Client: The target is a USP8 dimerization domain-containing protein from Panagrellus redivivus: MPLIKVCQSLDSLYNIAMAYLTEKDIEKAFGYFLRFVDAVVEQLPKHPNYSSITPEYNDKLCRRTIHAISTAEKLKTEIFKSYCS

The starting binder is a nanobody, numbered sequentially rather than by an antibody scheme: QVQLVESGGGLVQAGGSLRLSCAASGRTRSLNITGWFRQAPGKERESVAAIMFNGPGLHYADSVKGRFTISRDNSKNTVYLQMNSLKPEDTAVYYCAALRVKKTTSGELEIYWGQGTQVTVSS

In silico complex, binder last:
């Protein structure tokens, strides 16, 4: 799969997670944030053309990854509470 | 499974410098991200800087860009935060955190936190 297609998929995963977060579907938002993080830290670095990613896009990925992790941690707590209510 | 120990915090005058260290022990192979967070009184914990070992590299919060530098020493399993040009607004408890993406049926994340180290910047 071309690197550009992988990057487009990463953008889509993050945007979907954000959309579910805005709609307060916290379980789906949580799942898409986890998939985004896994794709960025486990899958993307294994791409043969990974080194071709621009510094600007790398910065965007870094910011989104930290946000996704922080948000997923908060949502995990909220999901646990929803099961207990 | 992973223990993180912070050191290097303290009291410093505005404009000064401090270097924080985060030593990792235990199962440190396959940690994906290590970074620094901080929490000031009455505020939420916020990211400061991170290194993504198998990812897009380095991250800095806008409020610290140009002043703070994150680095690592793989031979010592240690990540550093060099803090220059410190401001009273940088006063917080600084936490080291490490992330491993755990491949399970759920795709869980493992996040390990240190105990925190106080940084106080006086004017």
């Amino acid at each position: 799969m071309p690197l550009i297609k992988v990057c487009q998929s990463l953008d889509s995963l993050y945007n979907i997670a954000m959309a579910y977060l805005t709609e307060k579907d916290i379980e789906k938002a949580f799942g898409y944030f986890l998939r985004f993080v896994d794709a960025v830290v486990e899958q993307l670095p294994k791409h043969p053309n990974y080194s071709s990613i621009t510094p600007e896009y790398n910065d965007k990925l870094c910011r989104r990854t930290i946000h996704a992790i922080s948000t997923a941690e908060k949502l995990k707590t909220e999901i646990f509470k929803s099961y207990c209510s | 499974q992973v223990q993180l120990v912070e050191s290097g915090g303290g009291l410093v005058q505005a404009g000064g410098s401090l270097r924080l260290s985060c030593a990792a022990s235990g199962r440190t192979r396959s940690l994906n991200i290590t970074g620094w967070f901080r929490q000031a009184p009455g505020k939420e914990r916020e990211s400061v800087a991170a290194i993504m070992f198998n990812g897009p590299g380095l991250h800095y919060a806008d409020s610290v860009k140009g002043r703070f530098t994150i680095s690592r020493d793989n031979s010592k399993n240690t990540v550093y935060l060099q803090m220059n040009s410190l401001k009273p607004e940088d006063t917080a408890v600084y936490y080291c955190a490490a992330l491993r993406v755990k491949k399970t049926t759920s795709g869980e994340l493992e996040i390990y936190w240190g105990q925190g180290t106080q940084v106080t910047v006086s004017s």

What is the site like?

Consultant: It is helical. The target's Leu34, Val37, Val41, Ile66 and Ile69 offer nonpolar surface, among charged residues such as Asp38, Glu42, Arg63 and Glu73. Every structure and binding outcome here is computed, and none is measured. Edits are always in the binder, and each variant builds on the incumbent, the best design so far.

Client: True or false: with N54Y and L58F in CDR2, the binder no longer binds as well as the starting design.

Consultant: True, it is predicted to bind less well. Asn54 originally rests against the target's Pro45, while Leu58 grazes its Cys62. Two aromatic rings may crowd this edge, but no reliable pose emerges to show it.

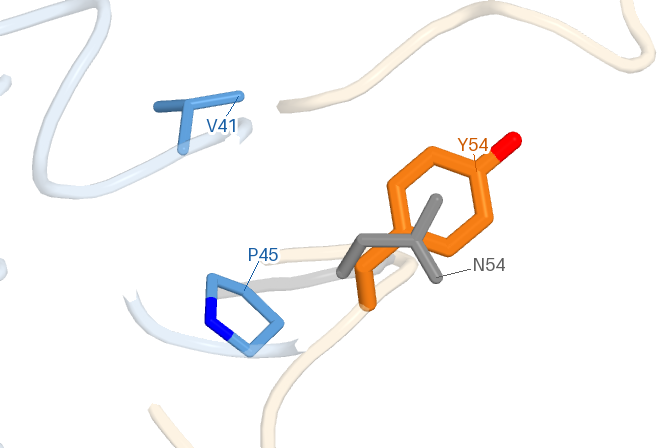
N54Y near the target's Val41 and Pro45, with the old side chain gray, the new one orange and target residues blue. These views use one predicted model apiece and draw its polar contacts as dashes; the text counts only contacts that most of the models share.

Client: Say what A50K in CDR2 and L109Y in CDR3 do to the interaction.

Consultant: They loosen it greatly in the prediction, leaving no trustworthy pose. Ala50 normally sits on the target's Ile66, and Leu109 on its Leu34 and Val37. A charge and a hydroxyl may suit those greasy surfaces poorly.

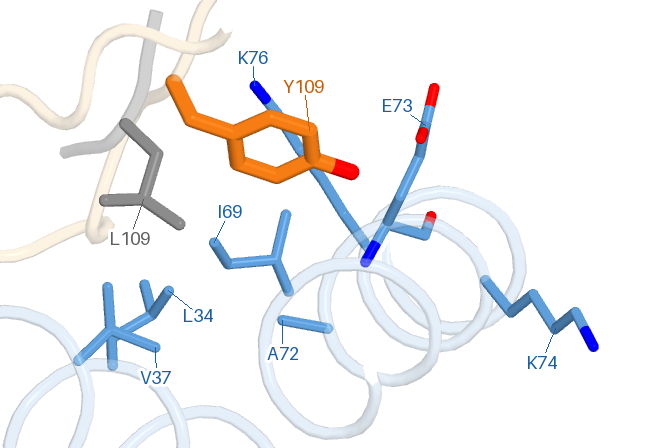
L109Y near the target's Leu34, Val37 and Ile69.

Client: Do N54T in CDR2 and V101A in CDR3 compromise recognition?

Consultant: Yes, predicted recognition suffers, and the placement becomes uncertain. Val101 lies across the target's Asp38, Val41 and Glu42, which alanine may be too short to cover. Threonine could also disturb the contact with its Pro45.

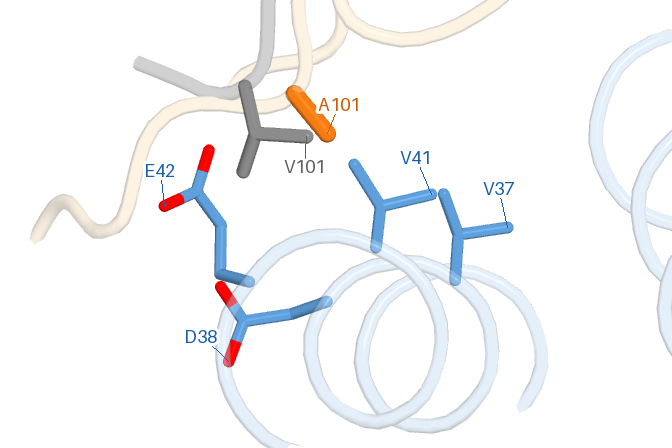
V101A near the target's Asp38, Val41 and Glu42.

Client: True or false: I33F in CDR1 with G55L in CDR2 weakens binding.

Consultant: False; it is expected to bind about as well. Position 33 trades the target's Val41 for Ile66, which the binder's Phe37 also reaches. Hydrogen bonds disappear from position 55's backbone to the target's Tyr50 and from binder Trp113 to its Glu73. Gains and losses perhaps cancel, and the starting design stays.

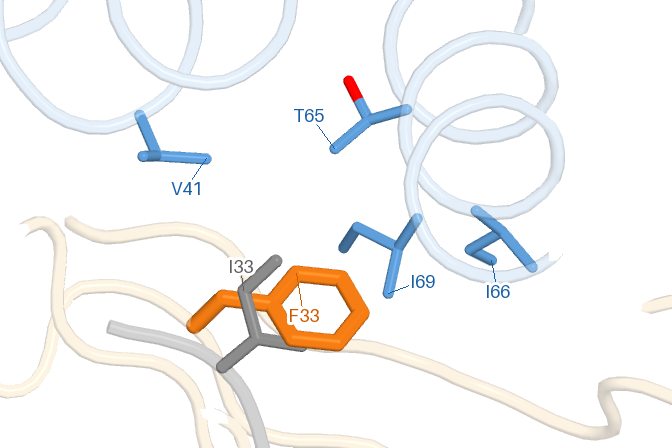
I33F near the target's Val41 and Ile66.

Client: Say what L99F and K103Y, both in CDR3, do to the interaction.

Consultant: They tighten the modelled interaction. Phe99 keeps leucine's contact with the target's Ile69. Lys103 has no steady partner, whereas Tyr103 lies against the target's Leu34, Arg35 and Asp38. The binder's Arg45 gains a salt bridge to Glu73 as its Glu44 loses one to Lys74. The added ring surface plausibly helps, and both edits enter the incumbent.

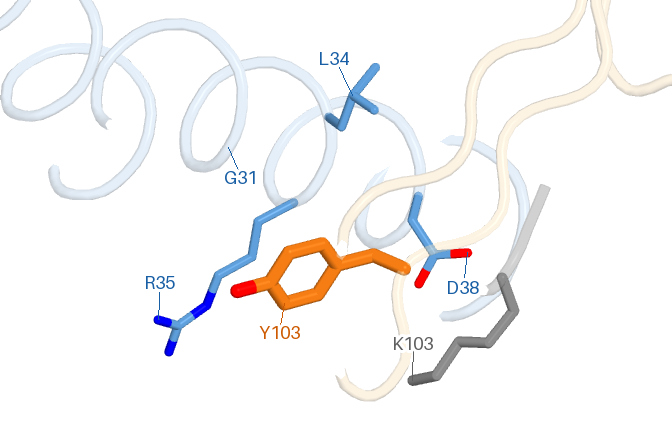
K103Y near the target's Leu34, Arg35 and Asp38, with the old binder laid onto the new pose.

Client: Do I33L in CDR1 and N54Y in CDR2 compromise recognition?

Consultant: Yes, by prediction. Ile33 leans on the target's Val41, but leucine only brushes Thr65, and Tyr54 hardly reaches the target's Tyr50. The binder's Gly55 loses its hydrogen bond to Tyr50, and its Pro56 leaves Val40 and Leu61, suggesting a dislodged CDR2 tip.

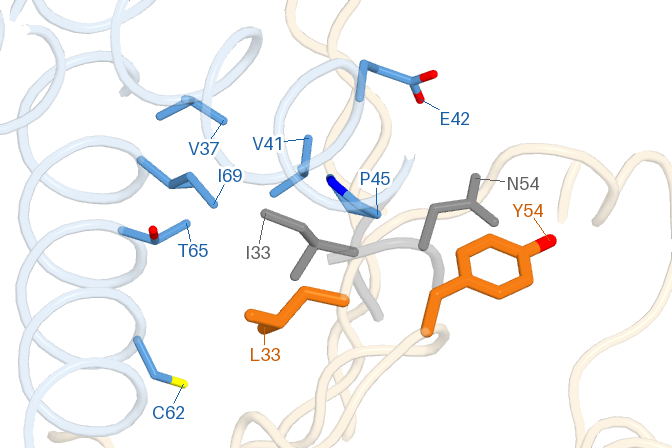
N54Y and I33L near the target's Val41, Pro45 and Thr65.

Client: True or false: V101F and Y103R in CDR3 weaken binding.

Consultant: True, predicted binding falls. Arg103 forms a salt bridge with the target's Asp38 but gives up tyrosine's contact with Leu34 and Arg35. Phe101 touches Leu34 and Asp38, losing valine's hold on Val37 and Ile69. The charge pair apparently cannot repay the lost packing.

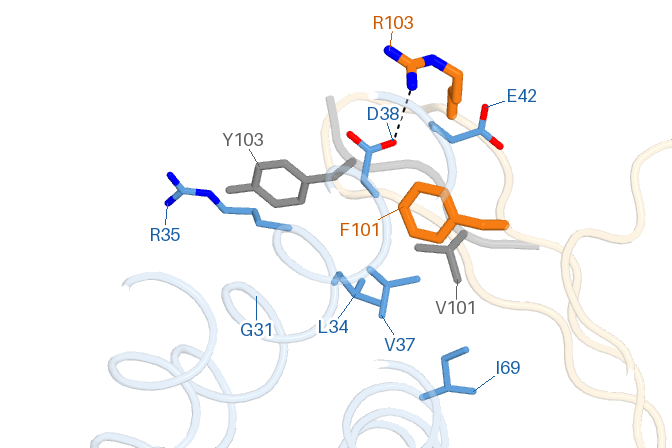
V101F and Y103R near the target's Leu34, Val37 and Asp38.

Client: Say what F99W and G107N in CDR3 do to the interaction.

Consultant: They loosen it in the model. Tryptophan meets the target's Ile69 just as phenylalanine does, and Asn107, like glycine, only skims the area around Leu34. Contact with Ile69 passes from the binder's Leu109 to its Ile33. These small changes leave the decline unexplained.

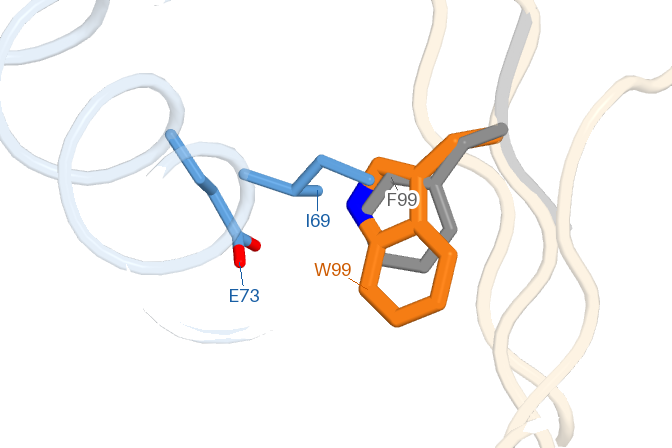
F99W near the target's Ile69 and Glu73.

Client: Do G55E and H59E in CDR2 compromise recognition?

Consultant: Yes, the predicted loss is severe, with no dependable pose. In the incumbent, Gly55's backbone bonds to the target's Tyr50, and His59 lies on its Arg63 and Ile66. Glutamate might pair with that arginine, but the target's nearby Asp59 could repel it.

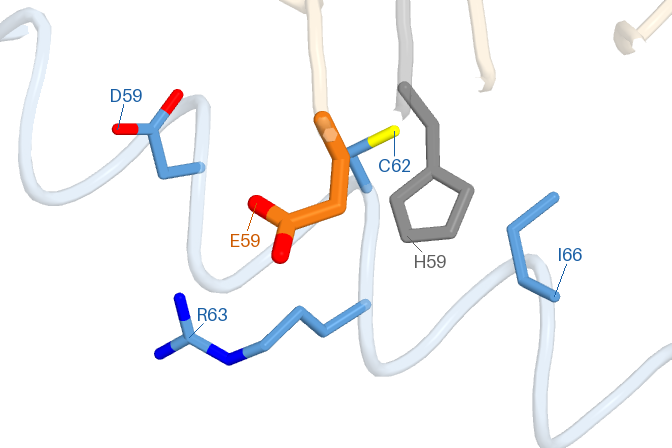
H59E near the target's Asp59, Arg63 and Ile66.

Client: True or false: N32S in CDR1 with M52K in CDR2 weakens binding.

Consultant: True, predicted binding drops sharply, and no convincing pose remains. Asn32 hydrogen-bonds to the target's Glu42, and Met52 nestles among its Val41, Cys62 and Thr65. Serine may fall short, while lysine would put a charge on largely nonpolar surface.

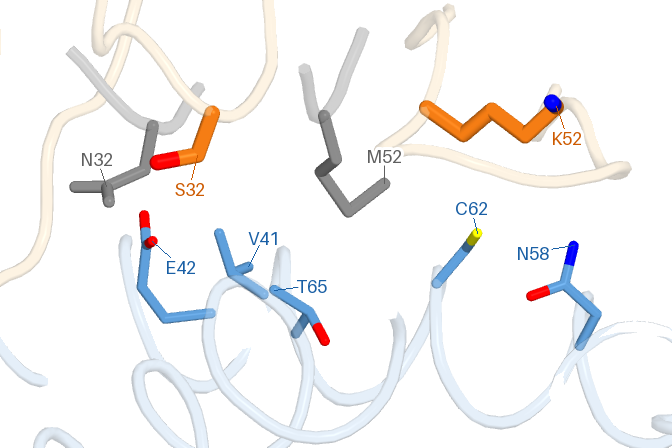
M52K and N32S near the target's Val41, Glu42, Cys62 and Thr65.

Client: Say what G55L and P56L in CDR2, with L109S in CDR3, do to the interaction.

Consultant: They loosen it greatly in the prediction. Leu109 spans the target's Phe30, Leu34, Ile69 and Ala72, while serine keeps only Leu34. Leu55 picks up Val40 and Tyr50, and Leu56 takes over the backbone bond to Tyr50, but proline's contacts with Leu61 and Cys62 vanish. Two nonpolar anchors seem to weaken together.

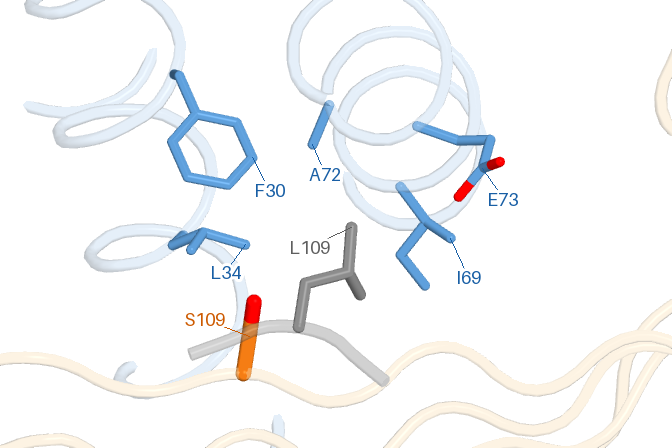
L109S near the target's Phe30, Leu34, Ile69 and Ala72.

Client: Do T34V in CDR1 and L109F in CDR3 compromise recognition?

Consultant: No, predicted recognition improves. Position 34 has no steady contact either way. Phe109 covers the target's Leu34, Val37, Ile69, Ala72 and Glu73, a broad patch that plausibly suits a ring. The pose shifts, bringing binder Ile33 onto Thr65 and Ile66 and breaking binder Asn32's bond to Glu42. Both edits are carried forward.

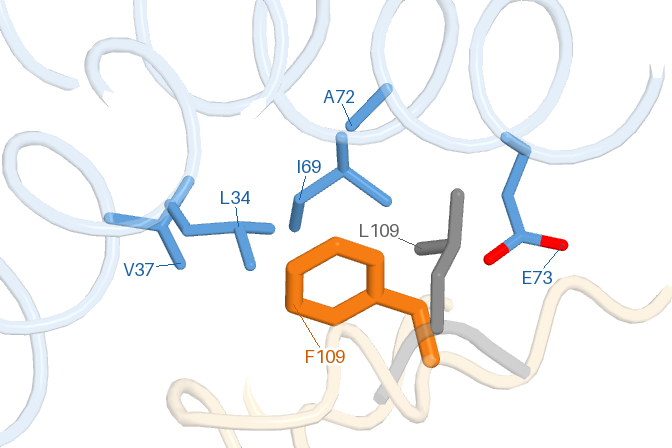
L109F near the target's Leu34, Val37, Ile69 and Ala72, with the old binder laid onto the new pose.

Client: True or false: I33L in CDR1 with T104I in CDR3 weakens binding.

Consultant: True, it is expected to bind far less well. Leu33 retains the target's Thr65 and Ile66. Ile104 still touches its Val37 and Asp38 but lacks threonine's hydrogen bond to Asp38, and binder Val101 slips off Val37. Leaving the carboxylate covered without that bond may be costly.

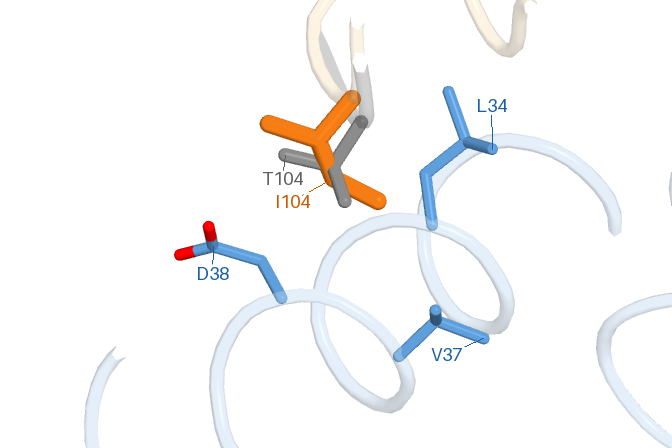
T104I near the target's Val37 and Asp38.

Client: Say what V101L, G107L and I111M in CDR3 do to the interaction.

Consultant: They tighten the computed interaction. Leu107 replaces glycine's backbone bond to the target's Lys76 with packing against Leu34 and Arg35. Leu101 keeps Val37 and exchanges Val41 for Asp38, while Met111 adds Glu73 to Ile69. The pose moves again, restoring binder Asn32's bond to Glu42. Longer nonpolar side chains may fit better, and all three join the incumbent.

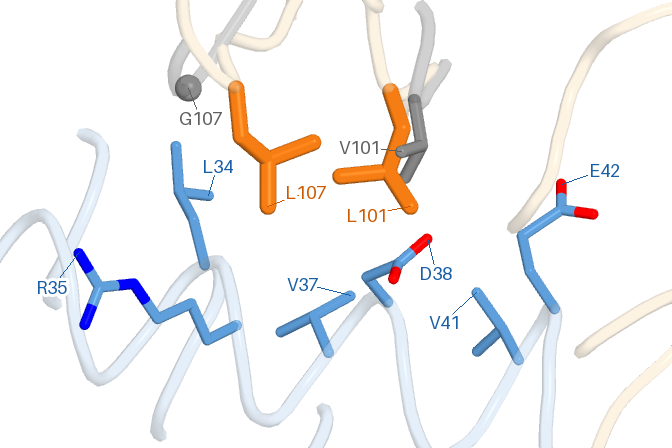
V101L and G107L near the target's Leu34, Arg35, Val37 and Asp38, with the old binder laid onto the new pose.

Client: Do N54W in CDR2, with F99L and L101P in CDR3, compromise recognition?

Consultant: Yes, heavily, and the prediction gives no credible pose. Asn54 makes only glancing contact, but Phe99 and Leu101 both press on the target's Val37. Shrinking them could uncover it, and proline may distort the loop.

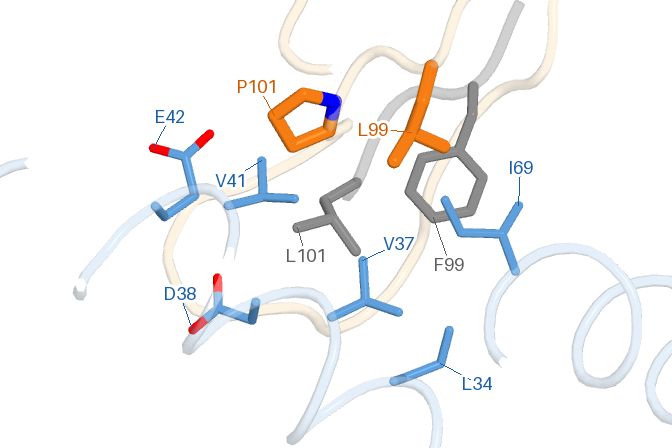
L101P and F99L near the target's Val37, Asp38 and Ile69.

Client: True or false: Y103F and L107F in CDR3 weaken binding.

Consultant: True, it is predicted to bind less well. Tyr103 now hydrogen-bonds to the target's Asp38, whereas phenylalanine, lacking the hydroxyl, finds no steady contact. Phe107 adds the target's Phe30 and Gly31, evidently without rescuing the pair.

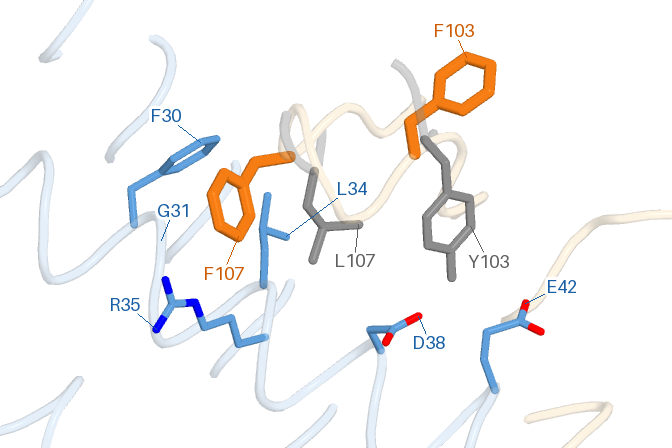
L107F and Y103F near the target's Phe30, Leu34, Arg35 and Asp38.

Client: Say what Y103N and E108M in CDR3 do to the interaction.

Consultant: They loosen the modelled interaction. Asn103 loses the target's Asp38, and Met108 loses glutamate's faint touch on Leu34. Binder Leu101 and Met111 also leave Val37 and Ile69, respectively. Polarity alone seems insufficient at 103 without tyrosine's reach.

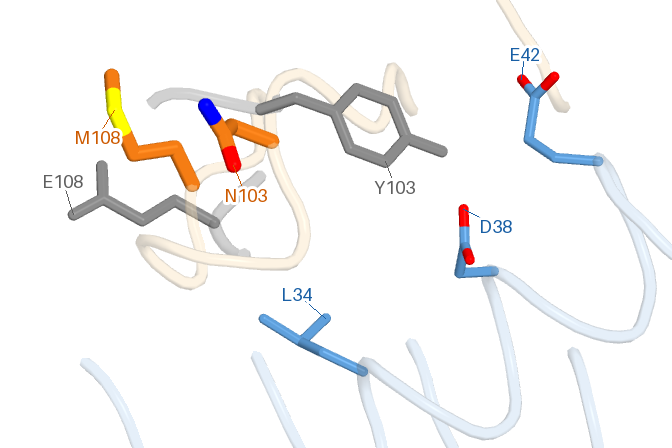
Y103N and E108M near the target's Leu34 and Asp38.

Client: Do H59T in CDR2 and L107F in CDR3 compromise recognition?

Consultant: Yes, predicted recognition declines. Thr59 touches the target's Cys62 instead of histidine's partners, Arg63 and Ile66, while Phe107 adds Asp38. Binder Asp62 gains a salt bridge to Arg63, but binder Lys65 brings a like charge close. Losing histidine's packing may matter, though L107F appears in two weaker variants.

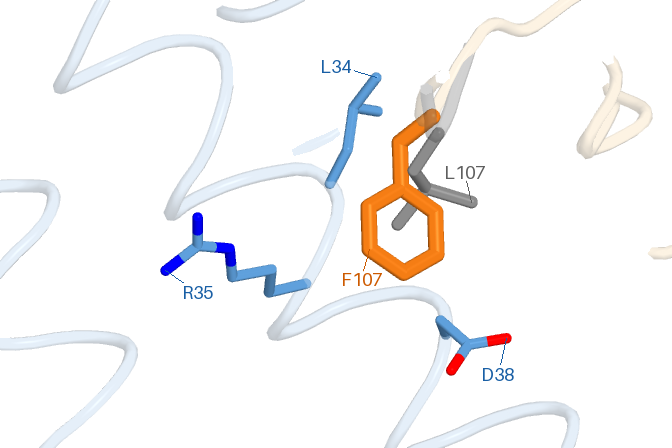
L107F near the target's Leu34, Arg35 and Asp38.

Client: True or false: M52Y in CDR2 with F109I in CDR3 weakens binding.

Consultant: True, and the predicted loss is large. Phe109 now touches the target's Phe30, Leu34, Ala72, Glu73 and Lys76, yet isoleucine keeps only Leu34. Tyr52 trades Ile66 for Val41 and bonds to Cys62's backbone, which probably cannot offset the uncovered patch.

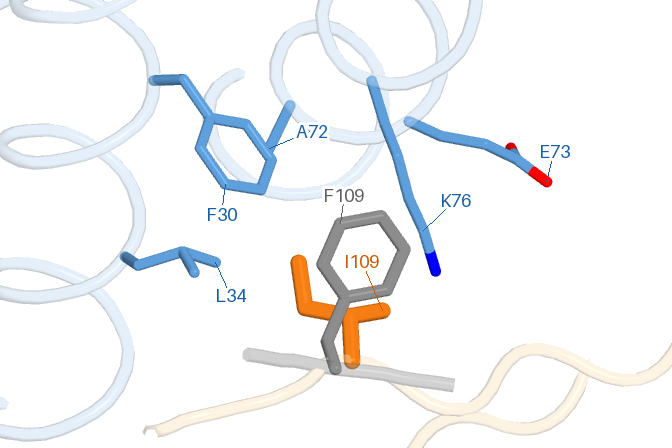
F109I near the target's Phe30, Leu34, Ala72 and Lys76.

Client: Which design comes out best?

Consultant: The one carrying T34V, L99F, V101L, K103Y, G107L, L109F and I111M. It has a confidently modelled interface and is predicted to bind far better than the start: QVQLVESGGGLVQAGGSLRLSCAASGRTRSLNIVGWFRQAPGKERESVAAIMFNGPGLHYADSVKGRFTISRDNSKNTVYLQMNSLKPEDTAVYYCAAFRLKYTTSLEFEMYWGQGTQVTVSS

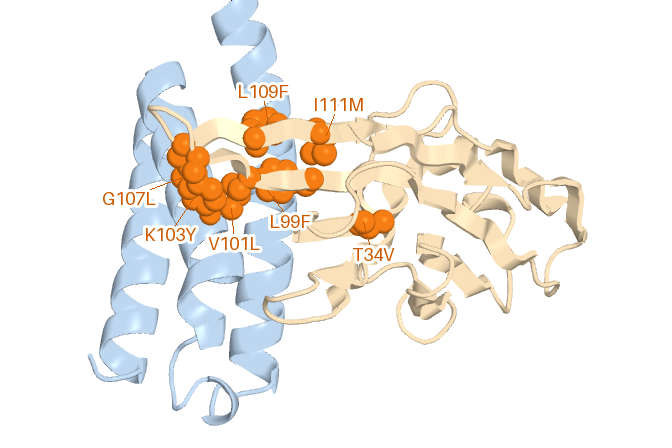
The final complex, with the target pale blue, the binder pale orange and side chains that differ from the start as orange spheres.

Client: So what does this target want from a binder?

Consultant: The predictions favor a largely nonpolar CDR3 over the target's Leu34, Val37 and Ile69: phenylalanine at 99 and 109, leucine at 101 and 107, and methionine at 111. The target's Asp38 seems to want a hydrogen-bond donor, so keep binder Tyr103 and Thr104. Binder Asn32 and Trp113 similarly serve its Glu42 and Glu73.

In CDR2, they favor retaining Ala50, Met52, Pro56 and His59 along the target's Cys62 to Ile66 stretch. Avoid new charges in that loop, bulky rings at 54, and serine or isoleucine at 109. Because the edits come in groups, each single-position preference remains an inference.